The starting design was a 73-residue helical minibinder against a DUF4412 domain-containing protein from Cytophagales.

Target sequence: MKNVIRLTFVAVVMLLAYSAKSQEFVTPSNVFSHQKDAFITLTDGTELVCKVDKIKRKKGLIKSIRVEVDGVERDLMPSEVSFMYLPPNALDNMMKVTEFVNKANQWSNEKLNRDLLNQGLAYFEQTEVQIKKKKTMTMLMQLLNPSFSGGVKVYHDPFAKETASVGVGGFTLAGGIAKSYFVQKGDGPAEMFEKKKYNKNFEQFWSDCESVLNAEKKGWSNFNEHVFTYDQECIK

Starting binder: GEEEKRRLKALLREMIRVHRDETRLFLARARAAIEASGGNLSDEDREDLNTELRAIIDFGKKIVALYEHIQRM

Predicted structure:
């Protein structure tokens, strides 16, 4: 009996340890605290510690952000912001306490502020995004894989649909897996990246990484694992 | 088991409290915006408020789902 209990306990601990791997994308935030500090770095190097007042959006993407710096309102365009950390509101903060953002010992993108990310702040950075075959736009995009973003950056698609979610026993029906992202691999702009095309494009997209090409599971539900494997084994 | 059920009930209580507090903060912001605009919110201010309202509603759905799950335990 004790040996069975110990083996069961070890198996449960190992399953918990595997679930604690920093392979998951962070849950995107769309609503931010008006009372907690945001940290914004402008393209000219200016660093703002401020409160978020409003976010103006077009098609879900940030068109401008109004902040309050020492009681004075200021509108910031995506072209003026290099990167920013926005504080989740209390609803999102409560959910993020049950989700660890990053547990990797080494982050391939060392420019990021781990302390702010571990507090649950959402990271946005200025990114060139492919809108049409011949058109890119500069946007502020929410990074979903901060701890494993050295080779592939996965950005939130605010209009992404989700797969149907089957509830985890013991907790609410969480949202499903997003069906699209904006993804940057290499030096080009971030591009729309869709579930419906993943199986067809898998080998071409991962052609520079044998570890991902040889993955046991190659489906869309494993895309975060493929990005993690690429980041650990195929960044050069 | 019974310990997991107790922890989920405690989580549910805290979710309800946070949801209530955020709803009250939102309503105060919405009233101030409507009053400041003379009842004529711009489309952008309306969209900003609607984004926050949708988050409040979605969190409420999570509360209901957790409640229903606890009831089945």
């Amino acid at each position: 009996m004790k040996n069975v209990i110990r083996l069961t306990f070890v198996a449960v601990v190992m399953l918990l340890a595997y679930s604690a791997k920093s392979q998951e994308f962070v849950t995107p935030s769309n609503v931010f605290s008006h009372q907690k500090d945001a940290f914004i770095t402008l393209t000219d190097g200016t660093e703002l510690v401020c409160k978020v007042d409003k976010i103006k959006r077009k098609k879900g993407l940030i068109k401008s952000i109004r902040v309050e710096v020492d009681g004075v309102e200021r509108d910031l365009m995506p072209s003026e912001v290099s990167f920013m950390y926005l504080p989740p509101n209390a609803l999102d903060n409560m959910m993020k306490v049950t989700e660890f953002v990053n547990k990797a010992n080494q982050w391939s993108n060392e420019k990021l502020n781990r302390d702010l990310l571990n507090q649950g702040l959402a990271y946005f950075e200025q990114t060139e995004v492919q809108i049409k075959k011949k058109k890119t736009m500069t946007m502020l995009m929410q990074l979903l894989n901060p701890s494993f973003s050295g080779g592939v950056k996965v950005y939130h698609d605010p209009f992404a649909k989700e797969t149907a979610s089957v509830g985890v026993g013991g907790f609410t029906l969480a949202g499903g897996i997003a069906k699209s992202y904006f993804v940057q691999k290499g030096d080009g702009p971030a591009e729309m990246f869709e579930k419906k095309k993943y199986n067809k494009n898998f080998e071409q997209f991962w052609s520079d990484c044998e570890s991902v090409l040889n993955a046991e599971k190659k489906g869309w539900s494993n895309f975060n694992e493929h990005v993690f494997t690429y980041d650990q084994e195929c960044i050069k | 088991g019974e310990e997991e059920k107790r922890r989920l009930k405690a989580l549910l209580r805290e979710m309800i409290r946070v949801h209530r507090d955020e709803t009250r903060l939102f309503l105060a912001r919405a009233r101030a915006a409507i009053e400041a605009s003379g009842g004529n919110l711009s489309d952008e201010d309306r969209e900003d408020l609607n984004t926050e309202l949708r988050a409040i509603i979605d969190f409420g759905k999570k509360i209901v789902a957790l409640y229903e799950h606890i009831q089945r335990m």

The binder's Glu14, Met15, Val18, Glu22 and Phe59 covered a greasy helical patch formed by target Ala90, Leu91, Met94 and Met95. On one side, binder Leu11, Leu66 and His69 met target Phe171. On the other, binder Glu44, Asp45 and Asp48 faced a strand bearing target Lys54 and Lys56, while binder Arg29 and Glu52 hydrogen-bonded to target His34.

All structures and effects on binding here are computational judgments, not measurements.

## Variant 1

Asp48Tyr, Phe59Val and Ala65Ser were predicted to reduce affinity sharply relative to the start. No reliable pose emerged. Shrinking the ring over target Leu91 and Met95, or removing the acid beside target Lys54, could each have been costly.

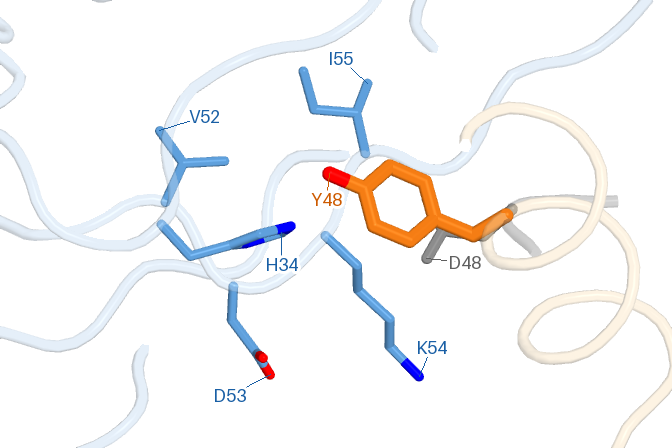
Asp48Tyr near target His34, Lys54 and Ile55, with the old side chain gray, the new one orange and target residues blue. Dashes in these pictures mark polar contacts in a single prediction; the discussion ignores those that don't recur across predictions.

## Variant 2

With Glu14Trp and Ala55Lys, the binder became a much weaker predicted binder. Its placement was uncertain. Binder Glu14 had rested on target Met94, and Ala55 had grazed target Val31 and Leu91, where a long, charged lysine may fit poorly.

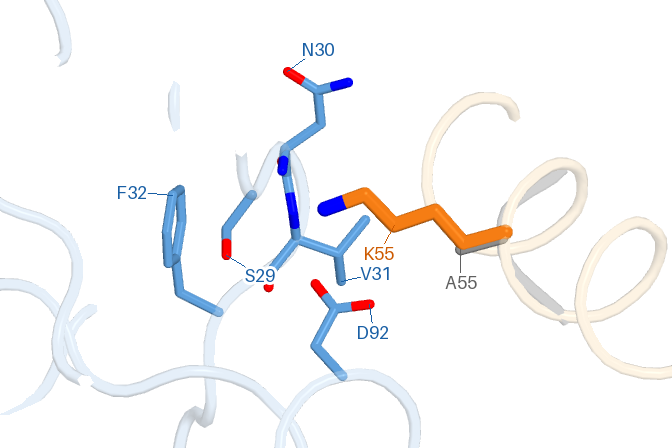
Ala55Lys, overlaid on the earlier pose, near target Asn30, Val31 and Asp92.

## Variant 3

In the screen, Glu22Leu and Asp48Ile were predicted to weaken binding greatly. The binder found no dependable position. Although its Glu22 had lain against the nonpolar target Ala90 and Leu91, replacing both acids with hydrocarbon may have removed useful polarity.

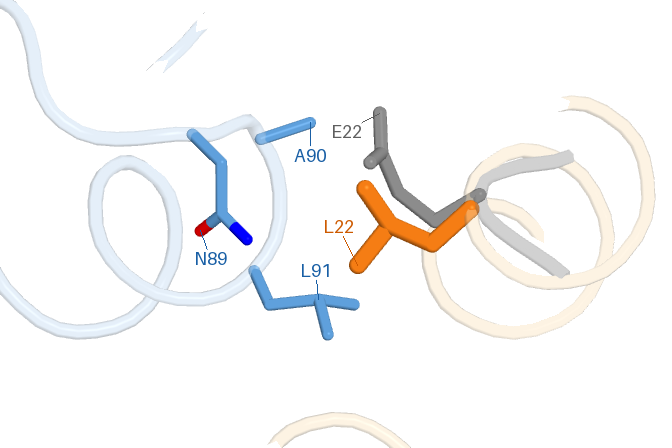
Glu22Leu, overlaid on the earlier pose, beside target Asn89, Ala90 and Leu91.

## Variant 4

The Leu11Arg, Phe59Trp and Leu66Ser variant showed poorer predicted binding. The pose shifted, and the new arginine, tryptophan and serine hydrogen-bonded to the target's Met94 backbone, Asp92 and Gly170 backbone, respectively. Binder positions 66 and 69 lost their packing on target Phe171, which the new bonds apparently did not repay.

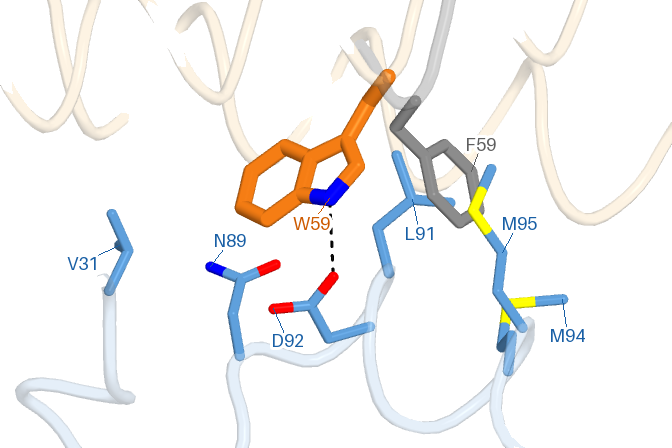
Phe59Trp among target Asn89, Leu91, Asp92 and Met95.

## Variant 5

Leu11Phe, Glu44Gly and Lys62Tyr were expected to strengthen the complex. Binder position 11 moved from target Phe171 to Met94 and Val168, and Tyr62 settled on target Leu173 and Ala174, whereas the lysine had made only glancing contacts. Aromatic coverage of this nonpolar surface plausibly outweighed the lost salt bridge from binder Glu44 to target Lys56. This became the current lead.

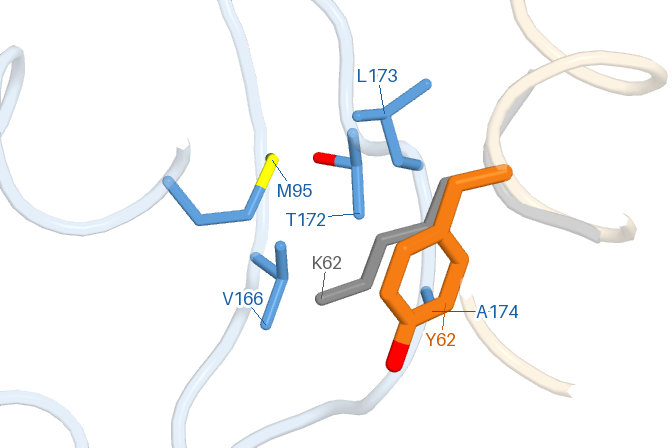
Lys62Tyr near target Met95, Leu173 and Ala174.

## Variant 6

His19Trp, Glu22Trp and Tyr62Phe looked like a large step backward from the current lead in prediction. No convincing complex formed. Tryptophans may have crowded target Ala90 and Leu91, though the loss of binder Tyr62's hydroxyl could also have mattered.

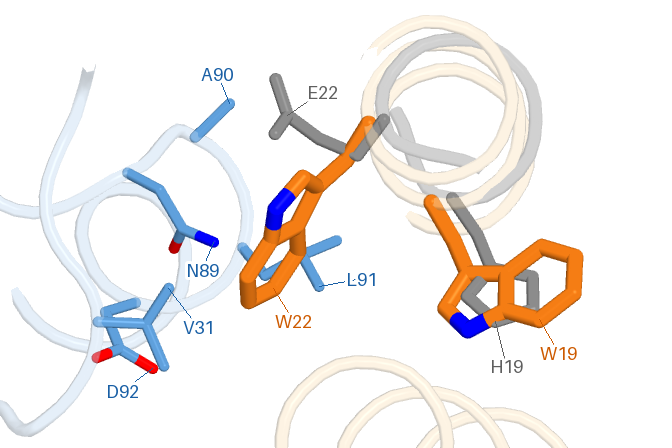
Glu22Trp and His19Trp, overlaid on the earlier pose, near target Asn89, Ala90 and Leu91.

## Variant 7

Met15Asp, Leu25Phe and Leu66Glu were predicted to lower affinity steeply. The pose was unresolved. Binder Met15 had covered target Met94, and Leu66 had covered target Val168 and Phe171. Acids there would probably shed water without finding a compensating charge.

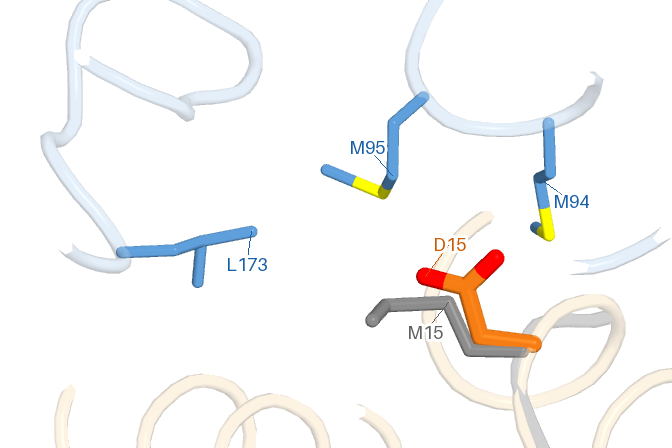
Met15Asp, overlaid on the earlier pose, near target Met94, Met95 and Leu173.

## Variant 8

Once Phe59Leu and His69Ala were introduced, modelled binding became far weaker. No trustworthy pose remained. Both edits removed rings, one from target Leu91 and Met95 and one from target Phe171, so lost packing is a reasonable explanation.

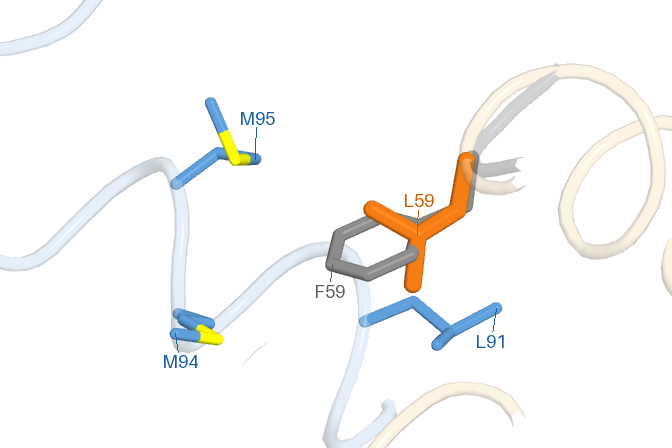
Phe59Leu, overlaid on the earlier pose, beside target Leu91, Met94 and Met95.

## Variant 9

Ala65Val, Leu66Ala and Arg72Phe were computed to weaken binding. Binder Val65 reached target Leu173, but Ala66 gave up target Val168 and Phe171, and Phe72 found no stable partner. Binder Tyr62 also left target Leu173 and Ala174, suggesting that this end of the interface had loosened.

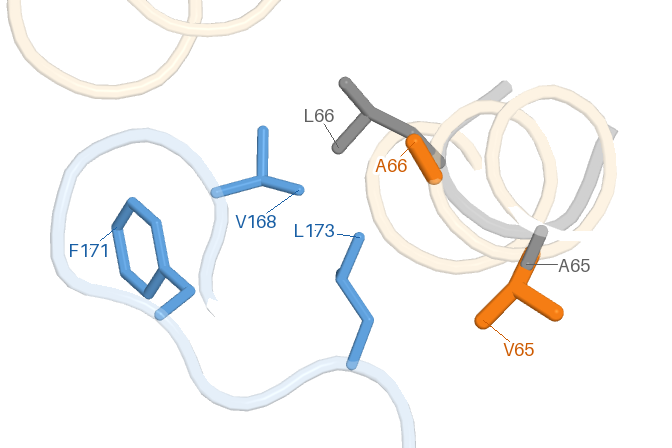
Leu66Ala and Ala65Val near target Val168, Phe171 and Leu173.

## Variant 10

The Glu22Met, Ala55Asp and Ala65Gln variant showed much poorer predicted binding. It could not be placed reliably. As in variant 2, a charge replaced binder Ala55 beside target Val31, and as in variants 3 and 6, binder Glu22 was lost. Either might have been responsible.

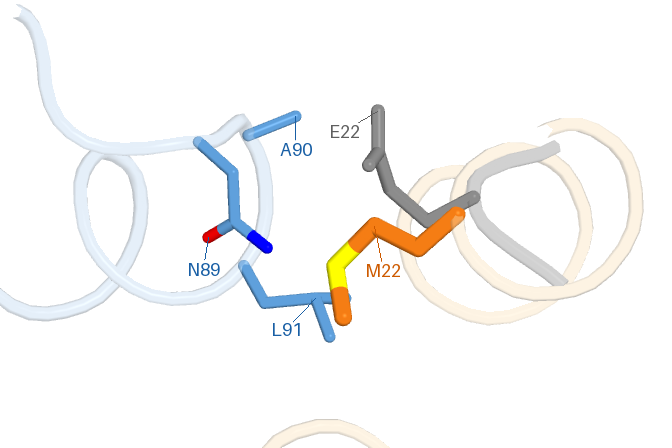
Glu22Met, overlaid on the earlier pose, beside target Asn89, Ala90 and Leu91.

## Variant 11

Ser42Asp and Asp45Phe were expected to strengthen the complex. Binder Asp42 formed a salt bridge with target Lys56, where serine had made no lasting contact. Phe45 exchanged a salt bridge with target Lys54 for packing, presumably along the lysine's hydrocarbon stem.

Binder Gly44 also gained a backbone hydrogen bond with target Arg57, and Glu47 engaged target Lys58 and the Lys59 backbone. Binder Asp48 left target Lys54 and Glu52 lost its bond to target His34, but the new grip along the strand seemed to compensate. This became the current lead.

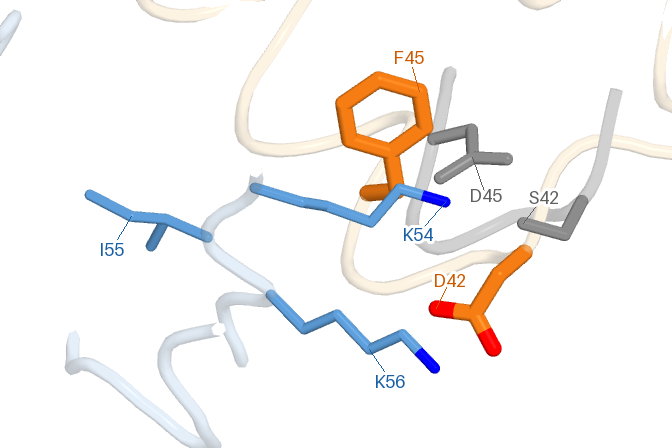
Asp45Phe and Ser42Asp beside target Lys54, Ile55 and Lys56.

## Variant 12

His19Trp and Phe45Trp looked like a wash in prediction. Binder position 19 still only brushed target Leu91. Trp45 spread from target Lys54 onto Ile55, Lys56 and Arg66, but binder Asp42 and Asp48 lost packing on target Lys56 and Arg57, perhaps cancelling the gain. Neither edit was kept.

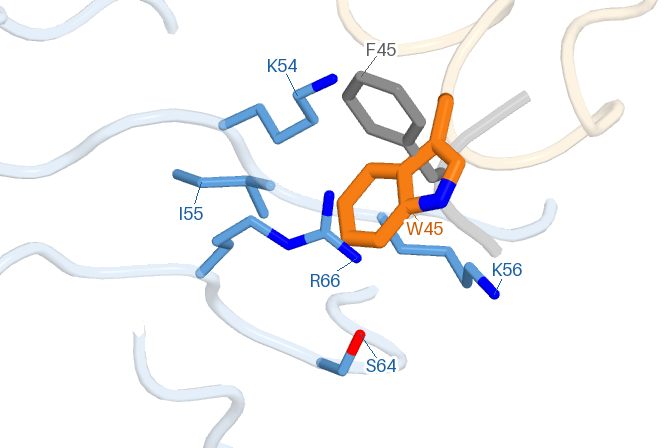
Phe45Trp against target Lys54, Ile55, Lys56 and Arg66.

## Variant 13

Phe45Leu, Phe59Leu and Leu66Phe were predicted to reduce affinity sharply. Both new leucines kept their predecessors' partners, but binder Phe66 lost target Val168 and His69 lost target Phe171. The larger ring may have fitted that loop badly, and merely touching target Leu91 and Met95 may not have replaced aromatic packing.

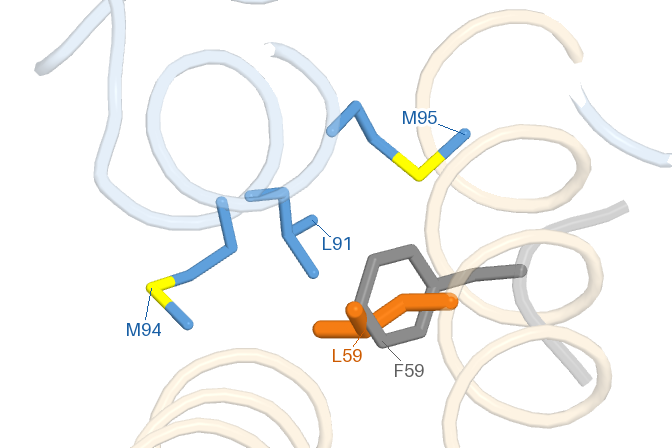
Phe59Leu against target Leu91, Met94 and Met95.

## Variant 14

With Asp48Asn, Glu52Ile and Ile56Ser, the binder became far weaker in the model. No credible pose was found. Asparagine could not maintain binder Asp48's salt bridge with target Arg57, serine offered target Leu91 little hydrophobic surface, and a branched isoleucine may have crowded target Val31.

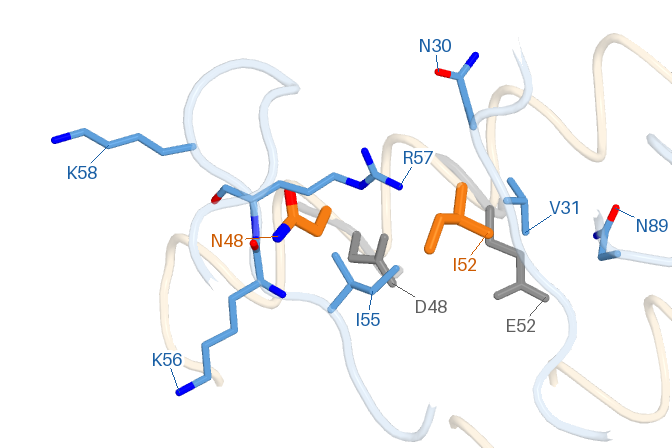
Glu52Ile and Asp48Asn, overlaid on the earlier pose, near target Val31, Ile55 and Arg57.

## Variant 15

Thr51Ile, Phe59Trp and Ala65Trp were predicted to leave binding about unchanged. Binder Ile51 added packing on target Arg57. Trp59 retained target Leu91 and Met95, reached Phe171 and hydrogen-bonded to the Gly169 backbone. However, binder His69 lost target Phe171, and Trp65 had no steady partner. Tryptophan thus appeared tolerable at position 59, but the current lead stayed.

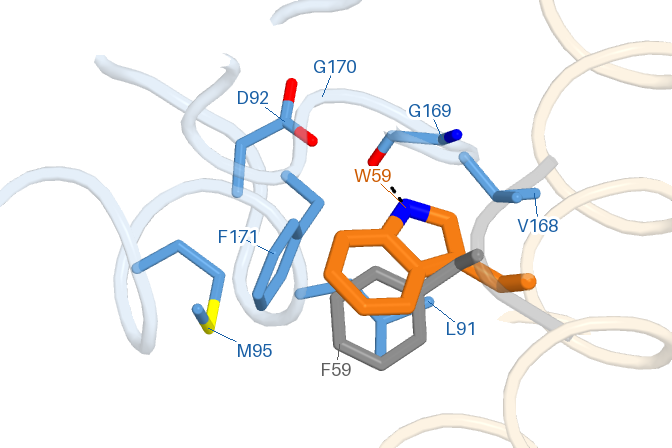
Phe59Trp among target Leu91, Met95, Gly169 and Phe171.

## Variant 16

The Phe11Leu, Glu52Leu and Ala65Val variant showed much poorer computed binding. Binder Leu11 kept target Val168 but lost Met94 and Thr98, and Asp48 lost packing on target Arg57. Positions 52 and 65 kept their contacts. The result fits a benefit from the ring at position 11, without isolating it.

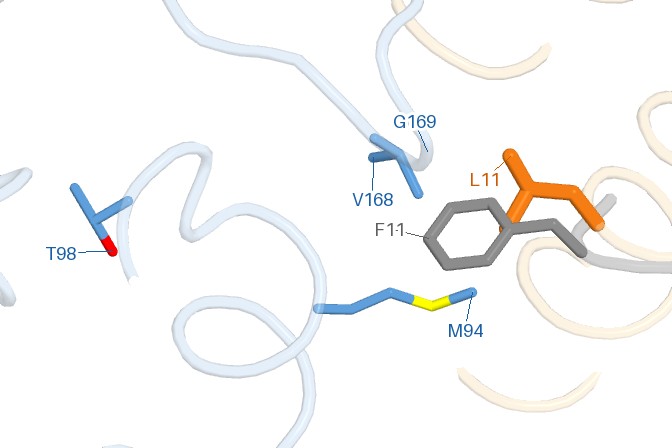
Phe11Leu near target Met94, Thr98 and Val168.

## Variant 17

Thr51Ile, Glu52Ser and Ile56Leu were expected to strengthen the complex. Binder position 51 moved from target Asn30 to Arg57, Ser52 and Leu56 stayed on target Val31 and Leu91, and Glu22 gained a hydrogen bond to target Asn89. Since Thr51Ile had also appeared in the neutral variant 15, the other edits may have improved the fit, though the contacts did not settle this. This became the current lead.

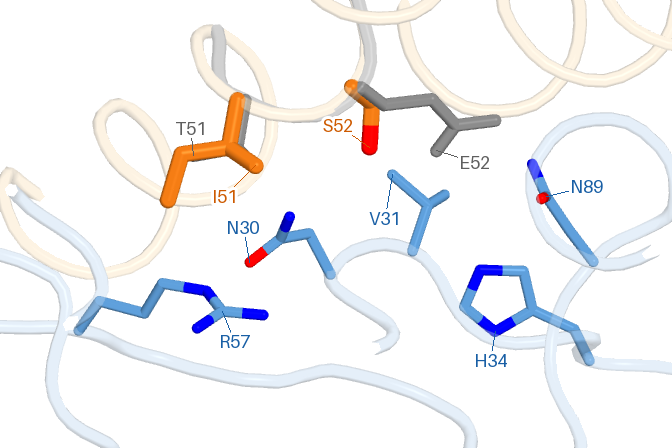
Thr51Ile and Glu52Ser near target Asn30, Val31 and Arg57.

## Variant 18

Phe45Tyr, Asp48Met and Ile51Leu looked like a major step backward in prediction. The binder lacked a reliable pose. Two edits were conservative, so losing binder Asp48's salt bridge to target Arg57 is the leading suspect.

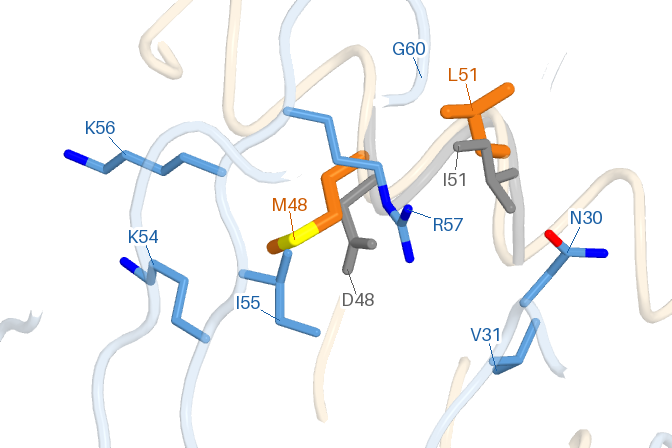
Ile51Leu and Asp48Met, overlaid on the earlier pose, near target Asn30, Ile55 and Arg57.

## What the target wants

Variant 17 was the best overall, with a confidently modelled interface and far better predicted binding than the start. It carried Leu11Phe, Ser42Asp, Glu44Gly, Asp45Phe, Thr51Ile, Glu52Ser, Ile56Leu and Lys62Tyr.

Final binder: GEEEKRRLKAFLREMIRVHRDETRLFLARARAAIEASGGNLDDGFREDLNISLRALIDFGKYIVALYEHIQRM

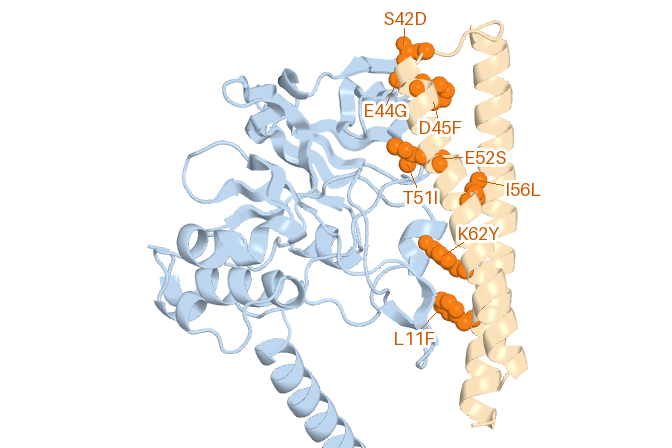
The final complex, with the target pale blue, the binder pale orange and side chains changed from the start as orange spheres.

Edits always came in groups, so preferences at single positions are inferences. Over target Leu91, Met94, Met95 and the surface from Val168 to Ala174, the predictions favored binder aromatics at 11, 59 and 62, supported by Met15, Val18, Leu56, Leu66 and His69. Along the target's basic strand, they favored binder Asp42 against Lys56, Asp48 and Ile51 against Arg57, and phenylalanine or tryptophan at 45 against Lys54. Binder Gly44 and Glu47 supplied hydrogen bonds to the target's backbone, while Glu22 and Arg29 bonded to target Asn89 and His34. Near target Val31, small residues were favored at binder positions 52 and 55.

Every variant that replaced binder Glu22, Asp48 or Leu66 was predicted to bind worse. The predictions also argued against shrinking Phe59, placing branched hydrophobes at 52, and putting charges at 11, 15 or 55, where the binder faces nonpolar target surface.